# Side-chain substitutions in a minibinder against a Hypericibacter DUF1036 protein

The target was a DUF1036 domain-containing protein from Hypericibacter, possibly represented by only one of its domains. Its site combined strands rich in aromatic residues with loops carrying both acidic and basic side chains, and it was met by a minibinder of 68 residues.

Target sequence: MMRWVKWLGLAVAAAWMTFATTPAHADYLICNKSSYKVYAAFGYWDAGQKAWTSEGWWTLEKGSCATVYKANLDQKKYYVYAESVDRDYFWDGNFPFCATDNEFTITGDSDCKSRGYYSINFFEVDVGDNRDWTTDLTD

Starting binder sequence: QAEPPAWALAQLDSDEDEAHFRRFLLPLFKAQGGTDDAEFQQRIANGVTPEDIAAYRESKKKRKRIKQ

Backbone model:
């Protein structure tokens, strides 16, 4: 009888390996690797709304990151704007999106002023087929 | 959002330039003890001075665009 009890302990250890799960999605991060405190905004295609969408403002201390998009990336192109709080440095480009003075989520990138917003030029990021991404702001 | 007075808008080159002007004023407003959006919108609508425009133009001369 005692010889058979030795083998019951090995079966329990295997069950824990089959229930491990991984996160369901990856994210878009903006990391402030510049010498400055920055404000950042993010632009993306909202497939559900069928519209270019912008979000802001993220306040990034020197050396910090923000998660600006909490889903798997399903587009090749994303858009970022940043400015230093001291106003000396701008990370921008040629792609206009709407923004405001305060925190925002704005559907649509046209008619910003007539809707009570303003337009700011974002830079484009090509993430290819990657499902997550990190944009580092450097000076 | 409140619009700057017409005389101030006439000193700005575009809607984008107005955006940068508002973002220039915002940290100054906060540094002077400003705390809420309604108060900032009053600063924009009723409190813009020629000195604000002049200071913005000096700041604009110093700023640098960073390529990614």
């Amino acid at each position: 009888m005692m010889r058979w009890v030795k083998w019951l302990g090995l079966a329990v250890a295997a069950a824990w390996m089959t229930f491990a799960t991984t996160p369901a999605h990856a994210d878009y991060l903006i990391c402030n690797k510049s010498s400055y405190k920055v404000y950042a905004a993010f632009g993306y295609w909202d497939a559900g709304q069928k519209a270019w969408t912008s979000e802001g403002w993220w306040t990034l201390e020197k050396g910090s990151c923000a998660t600006v998009y909490k889903a798997n990336l399903d587009q090749k192109k994303y858009y970022v704007y940043a400015e230093s709080v001291d106003r000396d440095y701008f990370w921008d480009g040629n792609f206009p999106f709407c923004a405001t003075d305060n925190e925002f989520t704005i559907t649509g990138d046209s008619d910003c002023k007539s809707r009570g917003y303003y337009s700011i030029n974002f830079f484009e990021v090509d993430v290819g087929d990657n499902r997550d991404w990190t944009t580092d702001l450097t000076d | 959002q409140a619009e700057p007075p017409a005389w101030a808008l006439a000193q700005l080159d575009s809607d984008e330039d107005e955006a940068h002007f508002r973002r220039f004023l915002l940290p100054l407003f906060k540094a002077q003890g400003g705390t809420d959006d309604a108060e900032f919108q009053q600063r924009i609508a009723n409190g813009v001075t020629p000195e604000d425009i002049a200071a913005y133009r000096e700041s604009k001369k110093k700023r640098k665009r960073i390529k990614q």

In the starting design, the binder's second helix lay against target E83, R87, D101, K113 and Y118, while its third helix reached D101 and N102. Its C-terminal tail ran along target D88 to D92. All structures were predicted, and every outcome came from comparing those modelled interfaces rather than from measurement.

## Trial 1: E16Q/D37N

The paired substitution E16Q/D37N ranked better than the starting design and was carried forward. In the binder's second helix, E16 had sat close to the like charge of target D92. Glutamine removed that pairing, kept the hydrogen bond to target N121 and added contact with S119. In the third helix, N37 met target N102 just as D37 had. Relief of repulsion was a plausible explanation, although neither substitution was tested alone.

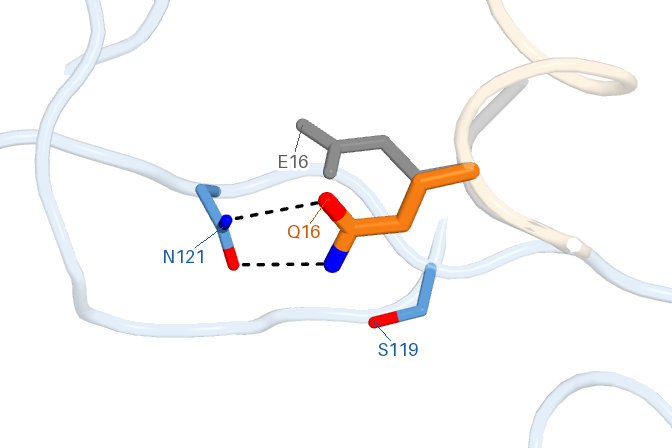
E16Q beside target S119 and N121, with the old side chain in gray, the new one in orange and target residues in blue. Dashes in these pictures mark polar contacts in a single prediction; a bond that most other predictions lack is treated as absent in the text.

## Trial 2: R23I/F40H

With R23I/F40H, the binder ranked far worse than the best design so far. Binder R23, in the second helix, had formed a salt bridge with target E83, hydrogen bonded to the D101 backbone and rested against W57 and Y118. Binder F40, in the third helix, had leaned on D101. The variant could not be placed reliably on the target, so its contacts were unknown, but a short, uncharged isoleucine could not have reproduced arginine's polar interactions.

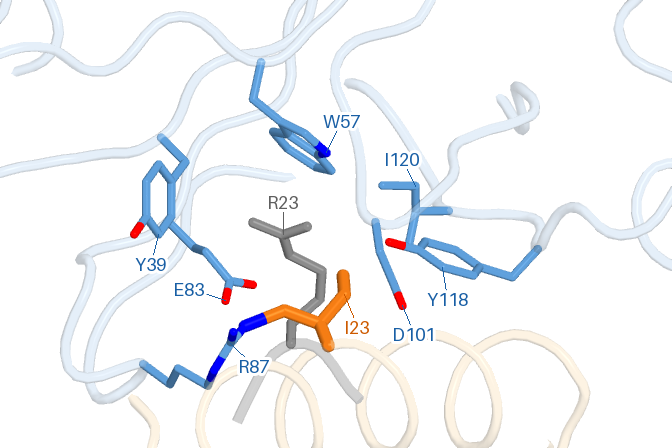
R23I with target Y39, W57, E83, R87, D101, Y118 and I120.

## Trial 3: F40R/K64R

F40R/K64R also ranked far worse, again without a dependable binding arrangement. K64, in the binder's tail, had made backbone hydrogen bonds with target D88 and F90, which arginine could in principle retain. Replacing F40 was common to this trial and the previous one, hinting that its ring mattered, perhaps to the binder's own fold.

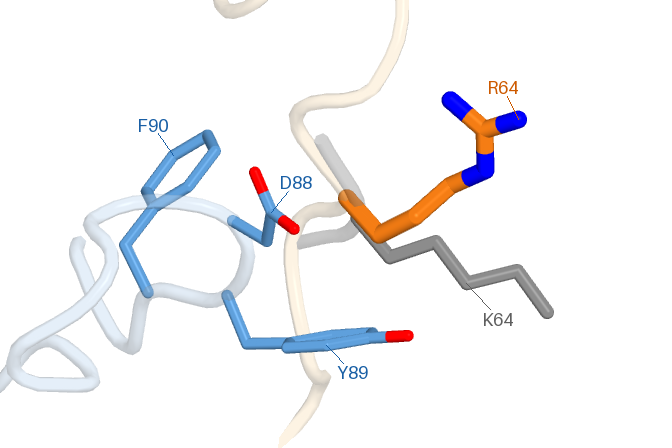
K64R alongside target D88, Y89 and F90.

## Trial 4: D15L/R22Q

Introducing D15L/R22Q into the second helix gave a design that ranked far worse. Salt bridges from binder D15 to target K113 and from binder R22 to target D101 both disappeared. Leucine found no stable partner, glutamine only grazed Y118, and binder Q1 left target T100 and D101. Removing both charge pairs together may have been the cost.

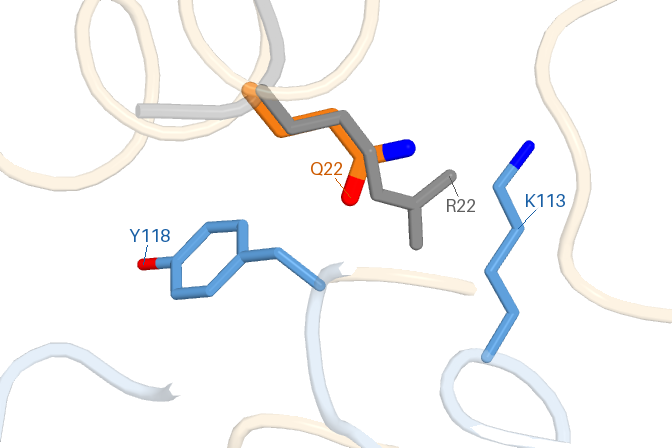
R22Q near target K113 and Y118, with the old binder superposed on the new pose.

## Trial 5: E3K/R65M

The E3K/R65M variant ranked worse. Near the binder's N-terminus, E3 had paired with target K113, whereas lysine made no lasting contact. In the tail, M65 still touched target D92 but lacked the salt bridge and F90 contact of R65. Binder E18 also lost its bridge to K113, so poorer charge matching was a likely cause.

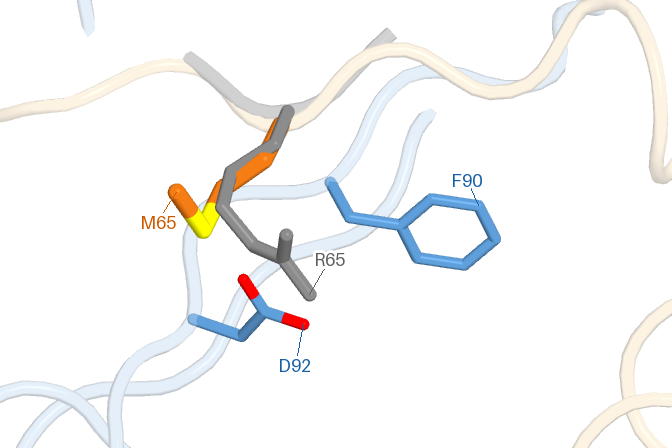
R65M next to target F90 and D92.

## Trial 6: A19G/Q41E

A19G/Q41E ranked far worse than the best design so far. Glycine removed the methyl group through which the second helix had rested on target Y118, and it generally destabilizes helices. In the third helix, Q41E exchanged a hydrogen bond to target D101 for a neighbouring negative charge. Either substitution could have been responsible.

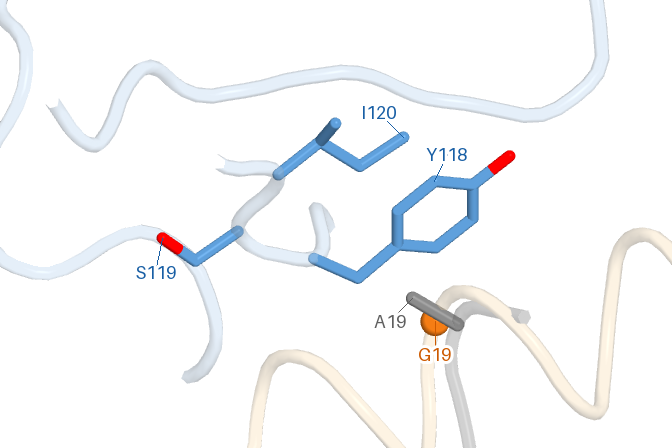
A19G facing target Y118, S119 and I120.

## Trial 7: R22K/R63Y

Combining R22K with R63Y produced a binder that ranked far worse. Although still positive, K22 kept only the contact with target Y118 and lost the D101 salt bridge, and binder Q1 again left T100 and D101. At the start of the tail, Y63 retained contact with target F90 but not D88. New hydrogen bonds from binder Q16 to target D92 and N121 evidently did not compensate.

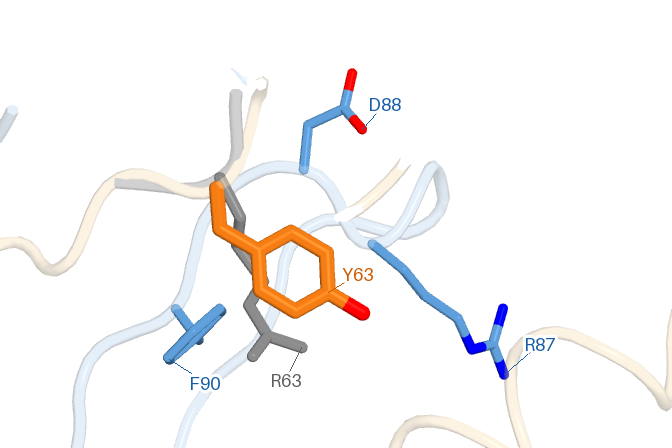
R63Y with target R87, D88 and F90.

## Trial 8: P27A

On its own, P27A ranked better, and it joined E16Q/D37N in the best design so far. Proline in the second helix had only brushed target V85 and R87, while alanine settled against R87. Binder H20 gained a hydrogen bond to R87 and binder L26 reached target D101. Because proline lacks the amide hydrogen that helices use, its removal probably let this segment sit more closely on the target.

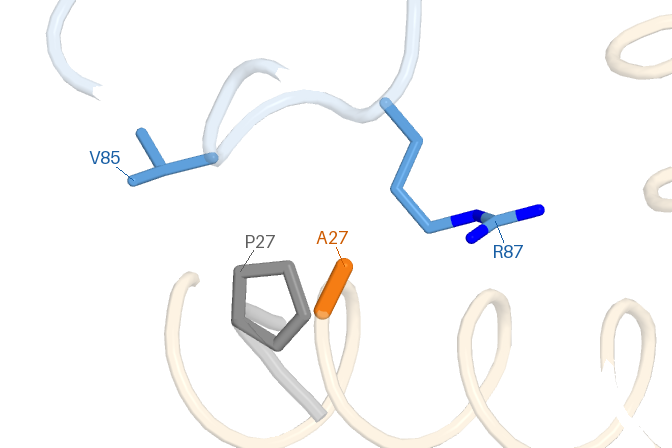
P27A beside target V85 and R87.

## Trial 9: R22A/K64M

The design carrying R22A/K64M ranked far worse. A22 still touched target Y118 but could not bridge to D101, and binder R23 lost its hydrogen bond to Y118. M64 preserved the backbone bonds to target D88 and F90 and the contact with Y89. The contacts therefore pointed toward position 22, without excluding a role for the charge of K64.

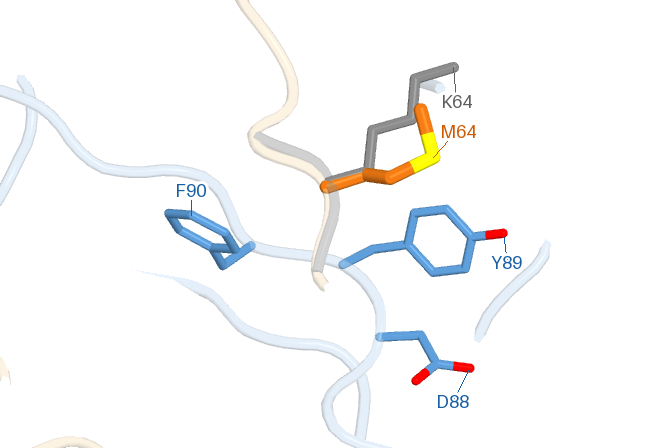
K64M along target D88, Y89 and F90.

## Trial 10: H20M/Q68T

H20M/Q68T left the ranking about the same and was not retained. In the second helix, methionine traded histidine's hydrogen bonds to target R87 for nonpolar contact with I120. At the binder's C-terminus, threonine stayed against target W91 and F123 but lost the bond to the D136 backbone. These hydrogen bonds were either dispensable or offset by the new packing.

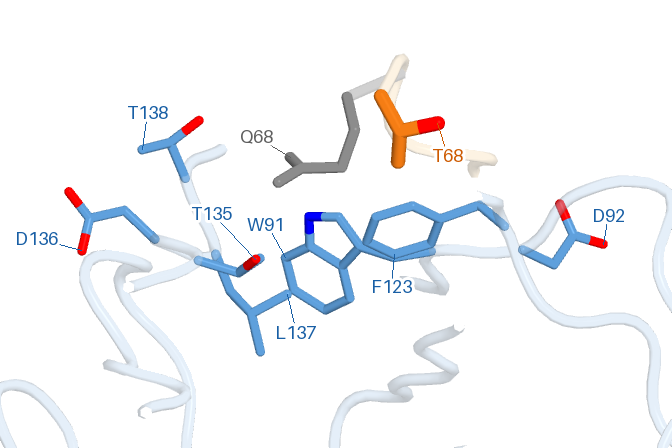
Q68T among target W91, D92, F123, T135, D136, L137 and T138.

## Trial 11: R63I

The single substitution R63I ranked about level with the best design so far and was set aside. Isoleucine kept contact with target F90 while giving up a salt bridge to E83 and a hydrogen bond to the R87 backbone. It also removed a positive charge beside R87, and binder H20 gained contact with target Y81 and F90. Gains and losses may have cancelled.

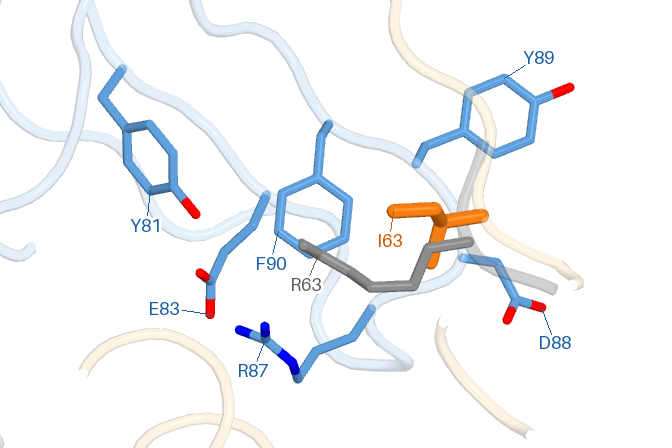
R63I with target Y81, E83, R87, D88, Y89 and F90.

## Trial 12: H20S/S59D

With H20S/S59D the binder ranked better, and both substitutions were carried forward. The smaller serine maintained the hydrogen bonds to target R87. In the fourth helix, S59 had no consistent partner, but aspartate formed a salt bridge with R87, and binder R23 no longer lay close to that positive charge. A better electrostatic setting for R87 was the likeliest explanation, though the two contributions were not separated.

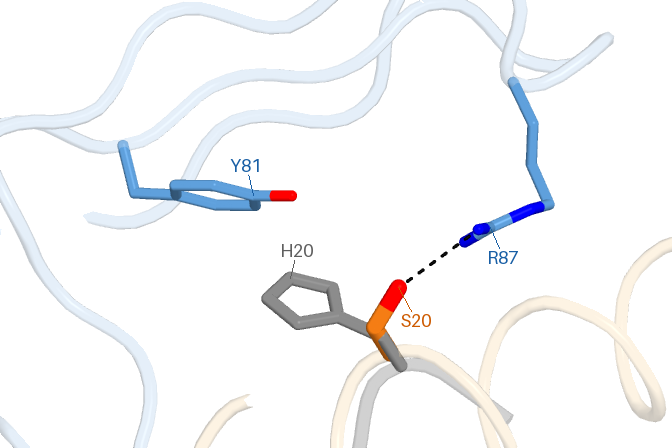
H20S near target Y81 and R87.

## Trial 13: E18L/R22Y

E18L/R22Y made little difference to the ranking and was not kept. Both second-helix positions gave up salt bridges, with L18 resting on target K113 and Y22 on Y118. Binder Q1 shifted from target T100 and D101 toward G116 and Y118. The R22 salt bridge and those Q1 contacts were thus not indispensable here, perhaps because the larger nonpolar surfaces made up for them.

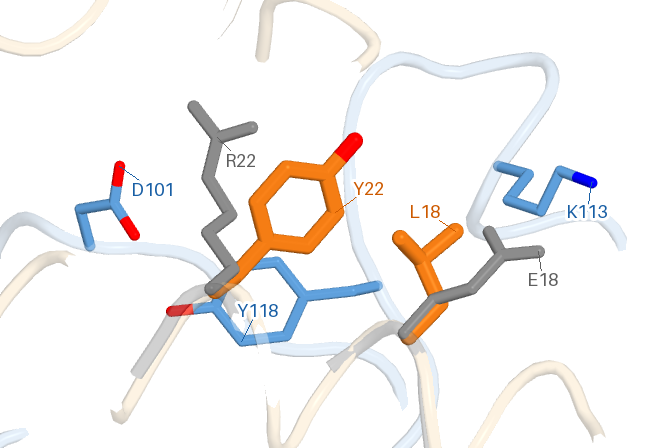
R22Y and E18L with target D101, K113 and Y118.

## Trial 14: A19V/R63M

A19V/R63M ranked worse than the best design so far. Valine added contact with target I120 to that with Y118, but binder Q16 lost S119 and N121, and binder R23 moved near the like charge of R87. M63 kept only target F90, as I63 had without penalty. This suggested that the branched valine fitted the helix face poorly, though R63I had been tested before D59 was present.

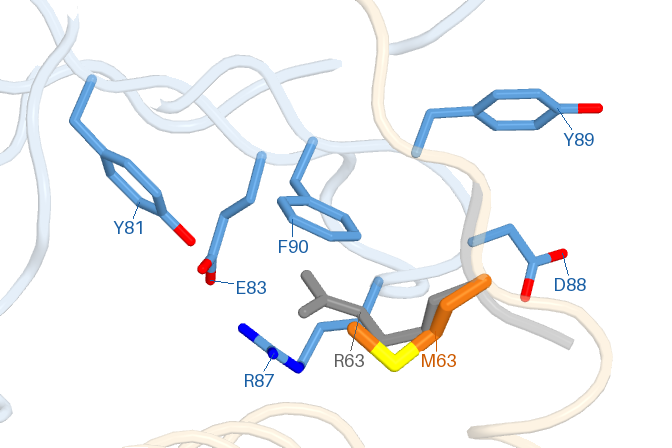
R63M amid target Y81, E83, R87, D88, Y89 and F90.

## Trial 15: R23E

Reversing one charge with R23E yielded a design that ranked far worse. Arginine had bridged to target E83, hydrogen bonded to Y118 and lain against W57. Glutamate lost these interactions and, despite touching R87, placed a negative charge near E83. This isolated substitution supported the inference from R23I/F40H that the pocket favored a long, positive side chain.

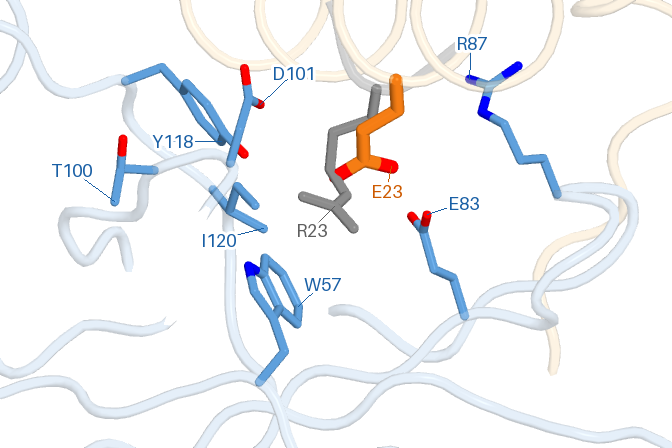
R23E surrounded by target W57, E83, R87, T100, D101, Y118 and I120.

## Trial 16: K30I/R63V

The K30I/R63V pair ranked far worse. Binder K30, in the second helix, had hydrogen bonded to target Y39, which isoleucine scarcely reached. V63 stayed against target R87 and F90 but lost the bond to the R87 backbone. Since the similar R63I had been tolerated, suspicion fell on K30I, although it was never tested alone.

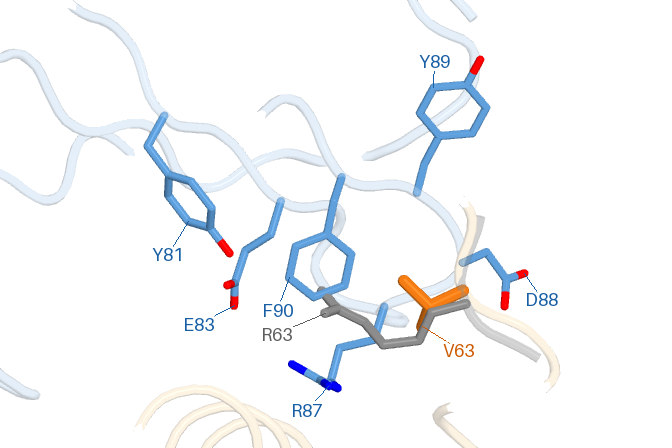
R63V with target Y81, E83, R87, D88, Y89 and F90.

## The design with E16Q/H20S/P27A/D37N/S59D

The best design overall came from trial 12. It ranked far better than the starting design, and its interface was predicted with confidence.

Final binder sequence: QAEPPAWALAQLDSDQDEASFRRFLLALFKAQGGTDNAEFQQRIANGVTPEDIAAYREDKKKRKRIKQ

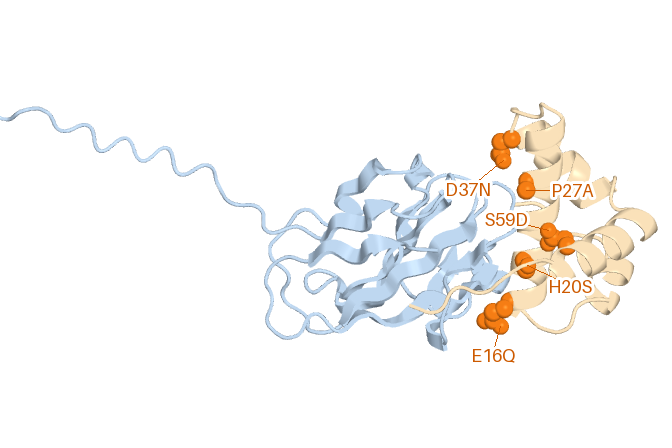
The final complex, with the target in pale blue, the binder in pale orange and side chains that differ from the start as orange spheres.

## What the predictions favor against this target

The predictions favored a helix anchored by arginine at binder position 23, against target E83, W57 and Y118, with alanine in place of proline at 27. Both conclusions rested on single substitutions. Paired substitutions more tentatively supported alanine at 19, neutral glutamine at 16, asparagine at 37, and serine at 20 with aspartate at 59 around target R87. They also argued for retaining K30 near target Y39, F40 and Q41 at D101, and acidic residues facing K113.

Position 22 suited arginine or, alongside L18, tyrosine, whereas every variant with glutamine, lysine or alanine there ranked far worse. The tail was held through backbone bonds from binder K64 and I66, with R65 bridging to target D92, while position 63 tolerated isoleucine. The main features to avoid were acidic side chains beside target E83, D92 or D101, proline or glycine in the contacting part of the second helix, and the loss of a salt bridge without a compensating contact.